The target is a DUF4286 domain-containing protein from Porphyromonas, possibly a single domain of it: MDKYIYNITFHVSKAVSKEVLEYIKTSLIPIWNGYSHWDTPRLMRVHTPQEDVEAFALQYEVKSIDRLSEFNEHTDKALLLLLDAYPQKVMPFSVLMQEEVWDA

The starting binder is a nanobody, numbered sequentially rather than by an antibody scheme: QVQLQESGGGLVQAGGSLRLSCAASAALSDLFGVGWYRQAPGKERAAAAAAFTSGNTFAADSVKGRFTISRDNAKNTVYLQMNSLKPEDTAVYYCAALVRGGIWTNYWGQGTQVTVSS

The two are predicted to dock like this:
Amino acid sequence: MDKYIYNITFHVSKAVSKEVLEYIKTSLIPIWNGYSHWDTPRLMRVHTPQEDVEAFALQYEVKSIDRLSEFNEHTDKALLLLLDAYPQKVMPFSVLMQEEVWDA
Amino acid sequence: QVQLQESGGGLVQAGGSLRLSCAASAALSDLFGVGWYRQAPGKERAAAAAAFTSGNTFAADSVKGRFTISRDNAKNTVYLQMNSLKPEDTAVYYCAALVRGGIWTNYWGQGTQVTVSS
Repeated sequence: MDKYIYNITFHVSKAVSKEVLEYIKTSLIPIWNGYSHWDTPRLMRVHTPQEDVEAFALQYEVKSIDRLSEFNEHTDKALLLLLDAYPQKVMPFSVLMQEEVWDA
Repeated sequence: QVQLQESGGGLVQAGGSLRLSCAASAALSDLFGVGWYRQAPGKERAAAAAAFTSGNTFAADSVKGRFTISRDNAKNTVYLQMNSLKPEDTAVYYCAALVRGGIWTNYWGQGTQVTVSS
């Protein structure tokens, strides 16, 4: 069974990073968690050598590839609301990952 | 799938200006945004600037006020105007597109070298 992780990383100006992180927690995530088929996301600070931003990664497990297009519709709406709330301060970058299995 | 082609890099003296172009194979209105990352020698790729379909932009603090991003929707091209260049701006600059409503989220160009001499 294939396991997918949708990851979106937010690069945020340091001056507003606390406010944006709080917005992600209290506004962005509740909008997305309205999906009945999605697990609670993981939210992580990304330790980046880039000194003039902070970075936060939000990851959702996706159990069905058929539902991935619906991710992007809700992600777009939530991203637009975040960008509008913090104009010029946020740069999202997203990637879809698929778990690879190996014998360890 | 989106193909991106950067151009406009080169050698410039400190204090000078360059304009980078990123031509996209898709209409810019079909993209969530187009951004610029840069990678200095021996460093990881860093976020520099972006323009989004909403009209919002981003600029990292190290380039804010010096770099301006703009769009030409008729040419499907995003521009990065770089003014007051410094030696620390020396890097390969990569354009990346975030796809609207799709799962396949970012596409990268091949990069264009910018070298700022002191």

All structures and binding outcomes here are computed predictions, and none has been measured.

F52D/N56D in the binder is expected to lower affinity for the target sharply. In the starting design, these CDR2 residues both touch target L83; F52 also lies against target M91 and P92, while N56 hydrogen-bonds to target D84 and the L83 backbone. The variant cannot be placed reliably. Carboxylates probably suit neither a nonpolar patch nor an acidic neighbour, although either mutation could be responsible.

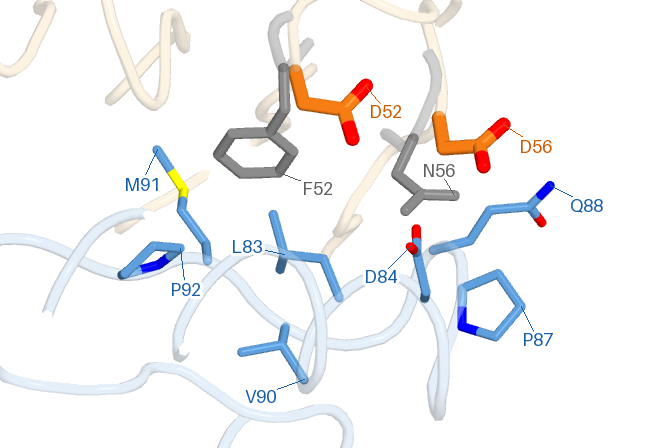
F52D/N56D near target L83, D84, M91 and P92, with old side chains gray, new ones orange and target residues blue, as in all close-ups. Here and below, any dashes link polar atoms that lie close in one sampled model; the text counts only contacts that most of the models share.

With A50L, the binder is predicted to hold the target far less firmly. The small CDR2 alanine rests against target M91, and with leucine no dependable pose emerges. Both side chains are nonpolar, so size or shape is the likelier problem.

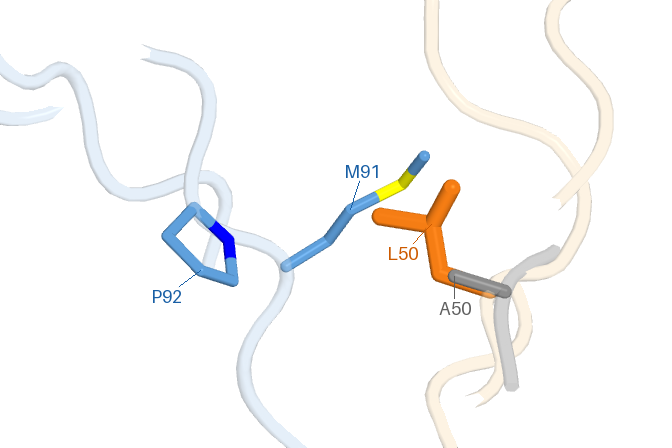
A50L beside target M91 and P92.

With F52G, the modelled complex seems much more loosely bound. Glycine removes the ring that covers target L83, M91 and P92, and the binder's position becomes uncertain. Since no charge is introduced, the ring itself appears to matter.

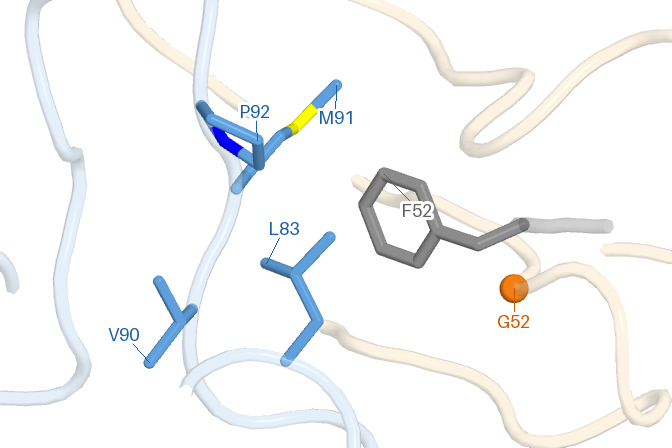
F52G near target L83, M91 and P92.

N106G on the binder puts predicted binding above that of the starting design. The CDR3 asparagine leans on target F93, which glycine only grazes. Binder A96 now reaches F93, while binder F32 and F52 lose contact with target D76 and M91, respectively. Removing a polar side chain may let CDR3 settle more closely around the aromatic ring. This candidate becomes the running best.

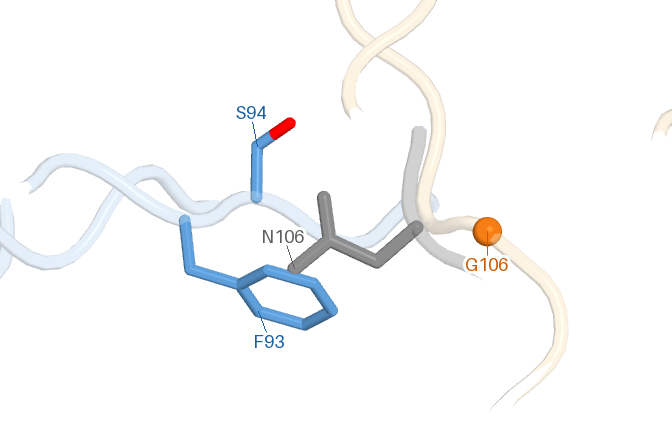
N106G beside target F93 and S94.

The F52L/A96K variant's affinity for the target is estimated to be far lower than that of the running best. Binder F52 had covered target L83 and P92, and A96 had met target F93; the variant has no trustworthy pose. Leucine may be a poor substitute for a flat ring, and lysine may crowd F93 or bury a charge, but the two effects cannot be separated.

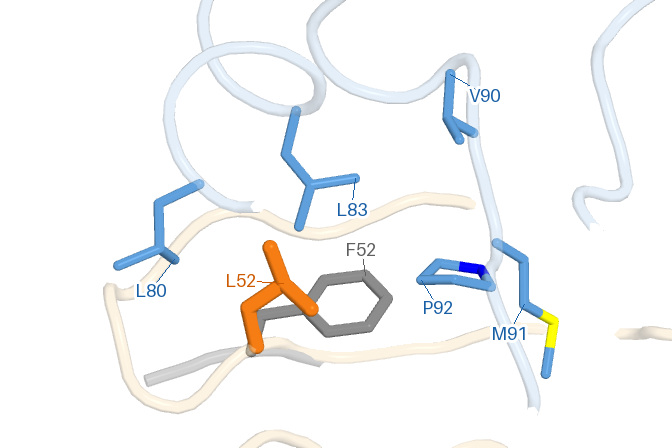
The F52L mutation near target L83, M91 and P92.

T57Y in the binder is expected to leave affinity for the target essentially intact. Threonine and tyrosine make the same backbone-to-backbone hydrogen bond with target Q88, which probably explains why the side chain matters little. Binder N56 no longer rests on target L83, and the mutation is not kept.

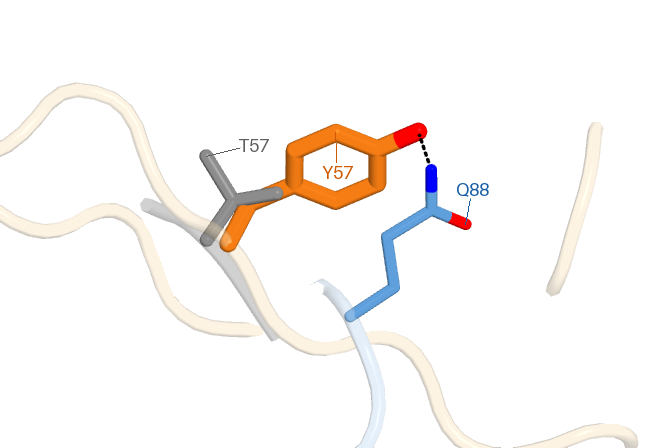
T57Y beside target Q88.

With F32S, the binder is predicted to hold the target about as firmly as before. The CDR1 phenylalanine lies against the target's helical L80 and L83, whereas serine makes no lasting contact. Binder W104 picks up L80, perhaps compensating for the missing ring. The running best retains F32.

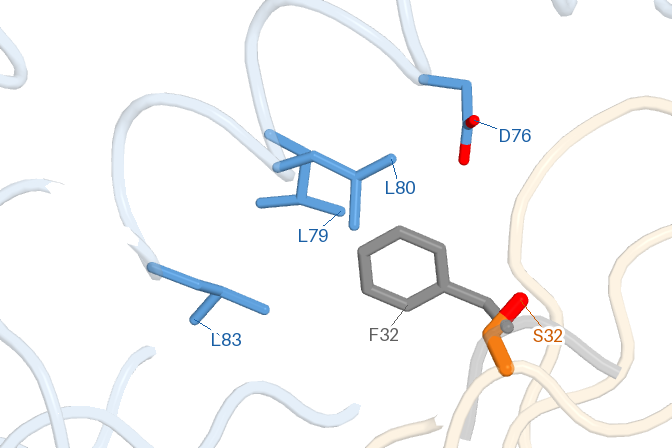
F32S near target L79, L80 and L83.

With F52N, the modelled complex seems far more loosely bound. The ring's contacts with target L83 and P92 are given up, and no reliable arrangement replaces them. A neutral amide evidently cannot stand in for the broad nonpolar face of phenylalanine.

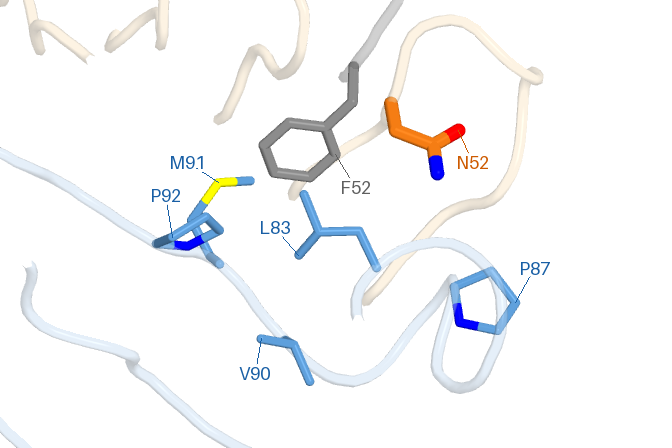
F52N near target L83, M91 and P92.

G102K/I103V on the binder raises predicted binding relative to the running best. In CDR3, G102 had no persistent contact, and I103 touched target Y6. Lysine now lies against target L68, presumably through its hydrocarbon stem, while the shorter valine meets target Y6, W38 and L68. Binder F52 also regains target M91. The loop seems to fit this hydrophobic patch better, though neither mutation can be credited alone. Both are carried forward.

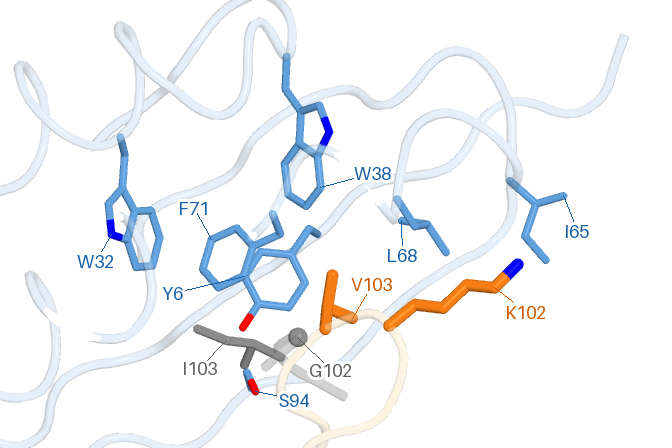
G102K/I103V near target Y6, W38, L68 and F71.

The F58Y variant's affinity for the target is estimated to be much lower than that of the running best. Either ring at this CDR2 position rests on target K89, V90 and M91, so the visible changes lie elsewhere. Binder Y37 loses its hydrogen bond and packing with target H11, binder S62 loses its hydrogen bond to target D52, and binder D61 comes close to that same negative charge. The added hydroxyl may shift the neighbouring framework out of position.

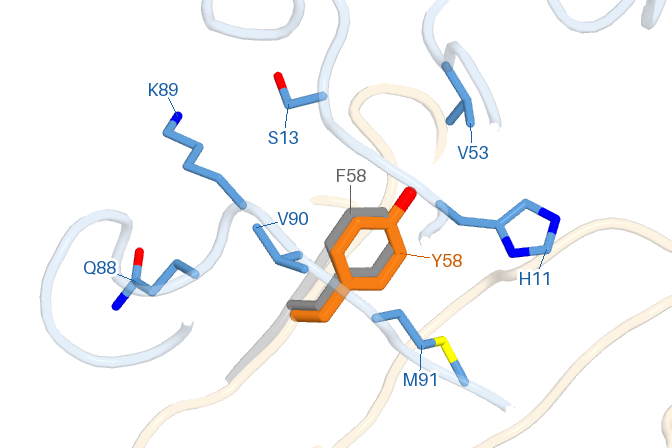
F58Y among target H11, K89, V90 and M91.

G35R in the binder is expected to lower affinity for the target greatly. The CDR1 glycine only brushes target M91, and the arginine variant cannot be positioned with confidence. There may be too little room here for a long, charged side chain.

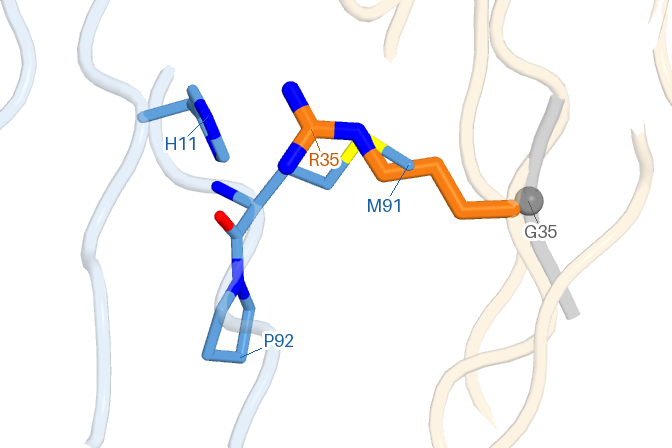
G35R near target H11, M91 and P92.

With F58R, the binder is predicted to hold the target much less firmly. Phenylalanine had spanned target K89, V90 and M91, whereas arginine yields no dependable pose. Losing the ring and placing a positive charge near K89 could both contribute. As with tyrosine, a more polar side chain fares poorly.

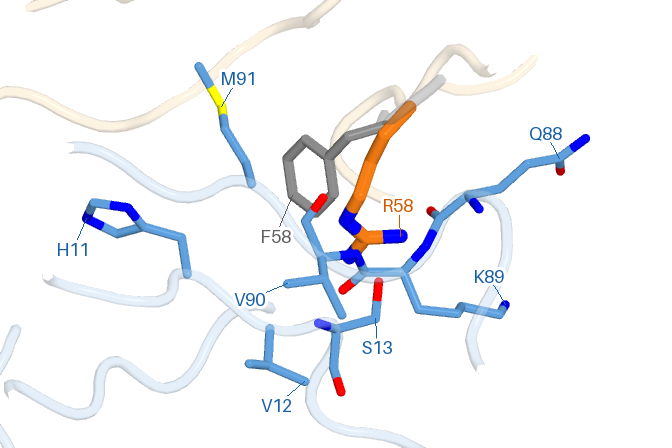
F58R near target K89, V90 and M91.

With F58Y/T105Y, the modelled complex seems more loosely bound. Binder Y58 keeps the contacts with target K89, V90 and M91, while in CDR3, Y105 trades threonine's glancing touch on target S94 for packing against target L96. Binder Y37 again loses target H11, and binder A47 gains target M91 but gives up its backbone hydrogen bond to target Q50. The decline is smaller than with F58Y alone, suggesting that Y105 offsets part of the cost, but neither mutation is kept.

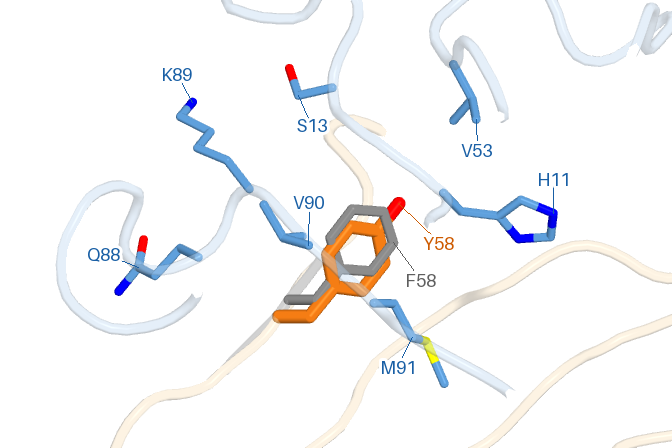
The F58Y mutation among target H11, K89, V90 and M91.

A50V/F58L on the binder leaves predicted binding far below that of the running best. Both original residues touch target M91, with F58 extending to target K89 and V90, and the variant has no well-defined pose. Preserving nonpolar character is apparently insufficient when both shapes change, although their separate effects are unknown.

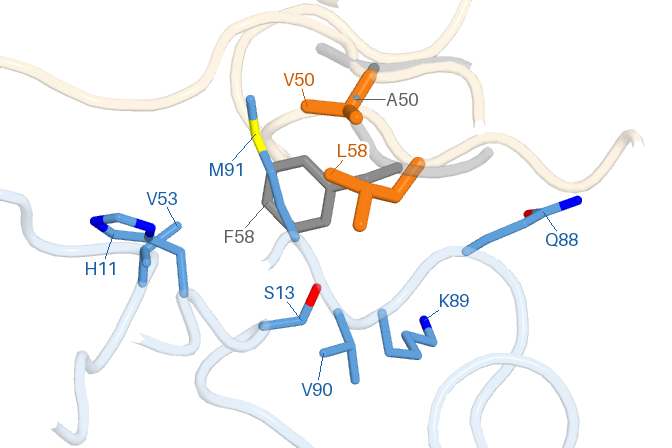
A50V/F58L near target K89, V90 and M91.

The G101D variant's affinity for the target is estimated to be higher than that of the running best. Neither glycine nor aspartate makes a sustained contact from this CDR3 position. Elsewhere, binder F32 gains target P92, binder A59 forms a backbone hydrogen bond with the backbone of target Q88, and binder L98 leaves target S94. Aspartate may restrain the loop, but its contacts do not explain the gain. This candidate becomes the running best.

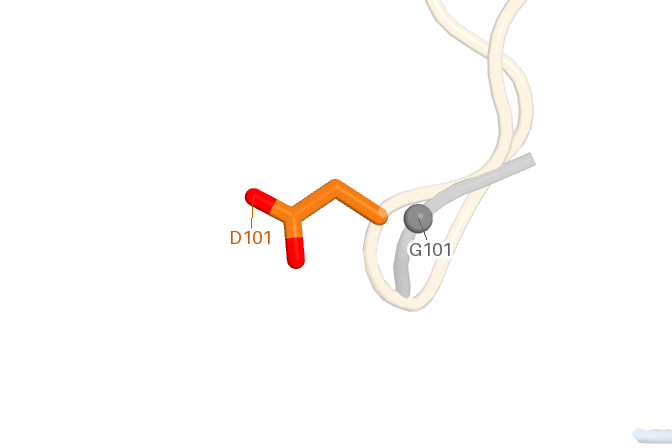
G101D, with no target residue close enough to be drawn.

A50F/F58Y in the binder is expected to lower affinity for the target substantially. Binder F50 still touches target M91, and Y58 still spans target K89, V90 and M91. However, binder Y37 and A47 lose target H11, binder F32 loses target P92, and binder D61 approaches the like charge of target D52. Much of this resembles F58Y alone, so the larger residue at position 50 cannot be singled out.

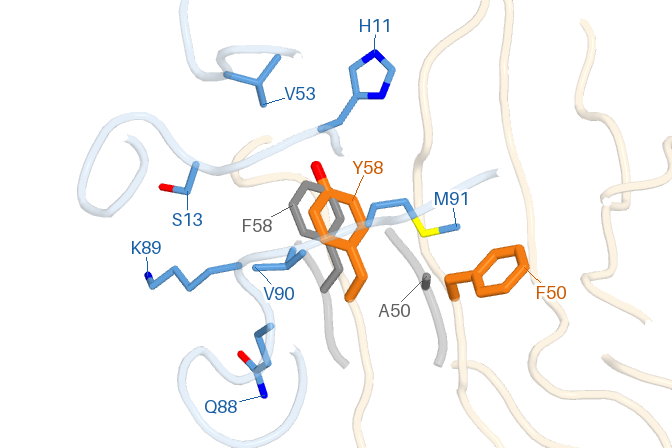
A50F/F58Y near target H11, K89, V90 and M91.

The best design overall carries G101D/G102K/I103V/N106G, all in CDR3. Its interface is modelled with confidence, and it is predicted to bind far better than the starting design.

Its sequence is: QVQLQESGGGLVQAGGSLRLSCAASAALSDLFGVGWYRQAPGKERAAAAAAFTSGNTFAADSVKGRFTISRDNAKNTVYLQMNSLKPEDTAVYYCAALVRDKVWTGYWGQGTQVTVSS

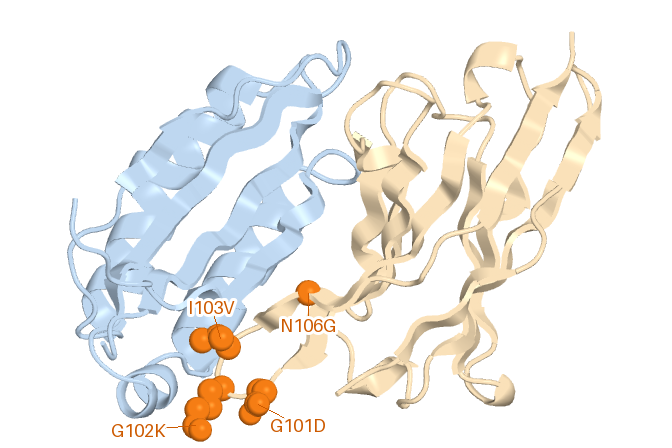
The final complex, with the target pale blue, the binder pale orange and side chains that differ from the start shown as orange spheres.

Against this target, the predictions favor a binder that closely covers the strand from K89 to S94 and the nearby L83. Phenylalanine is preferred at binder positions 52 and 58, with small residues at 35 and 50 beside target M91. Binder Y37, A96, L98 and W108 surround target F93, where glycine at binder position 106 leaves room and hydrogen-bonds to the backbone of target S94. Further along CDR3, the favored combination is aspartate at 101, with lysine at 102 and a compact valine at 103 facing the target's hydrophobic patch around L68. Binder R100 and W104 add a salt bridge and a hydrogen bond, respectively, to target D76, though neither position is varied here. Binder positions 32 and 57 tolerate the substitutions tried. The predictions argue against removing the ring at 52, adding polarity at 58, even a single hydroxyl, enlarging 35 or 50, and disturbing the framework's contacts with target H11, Q50 and D52.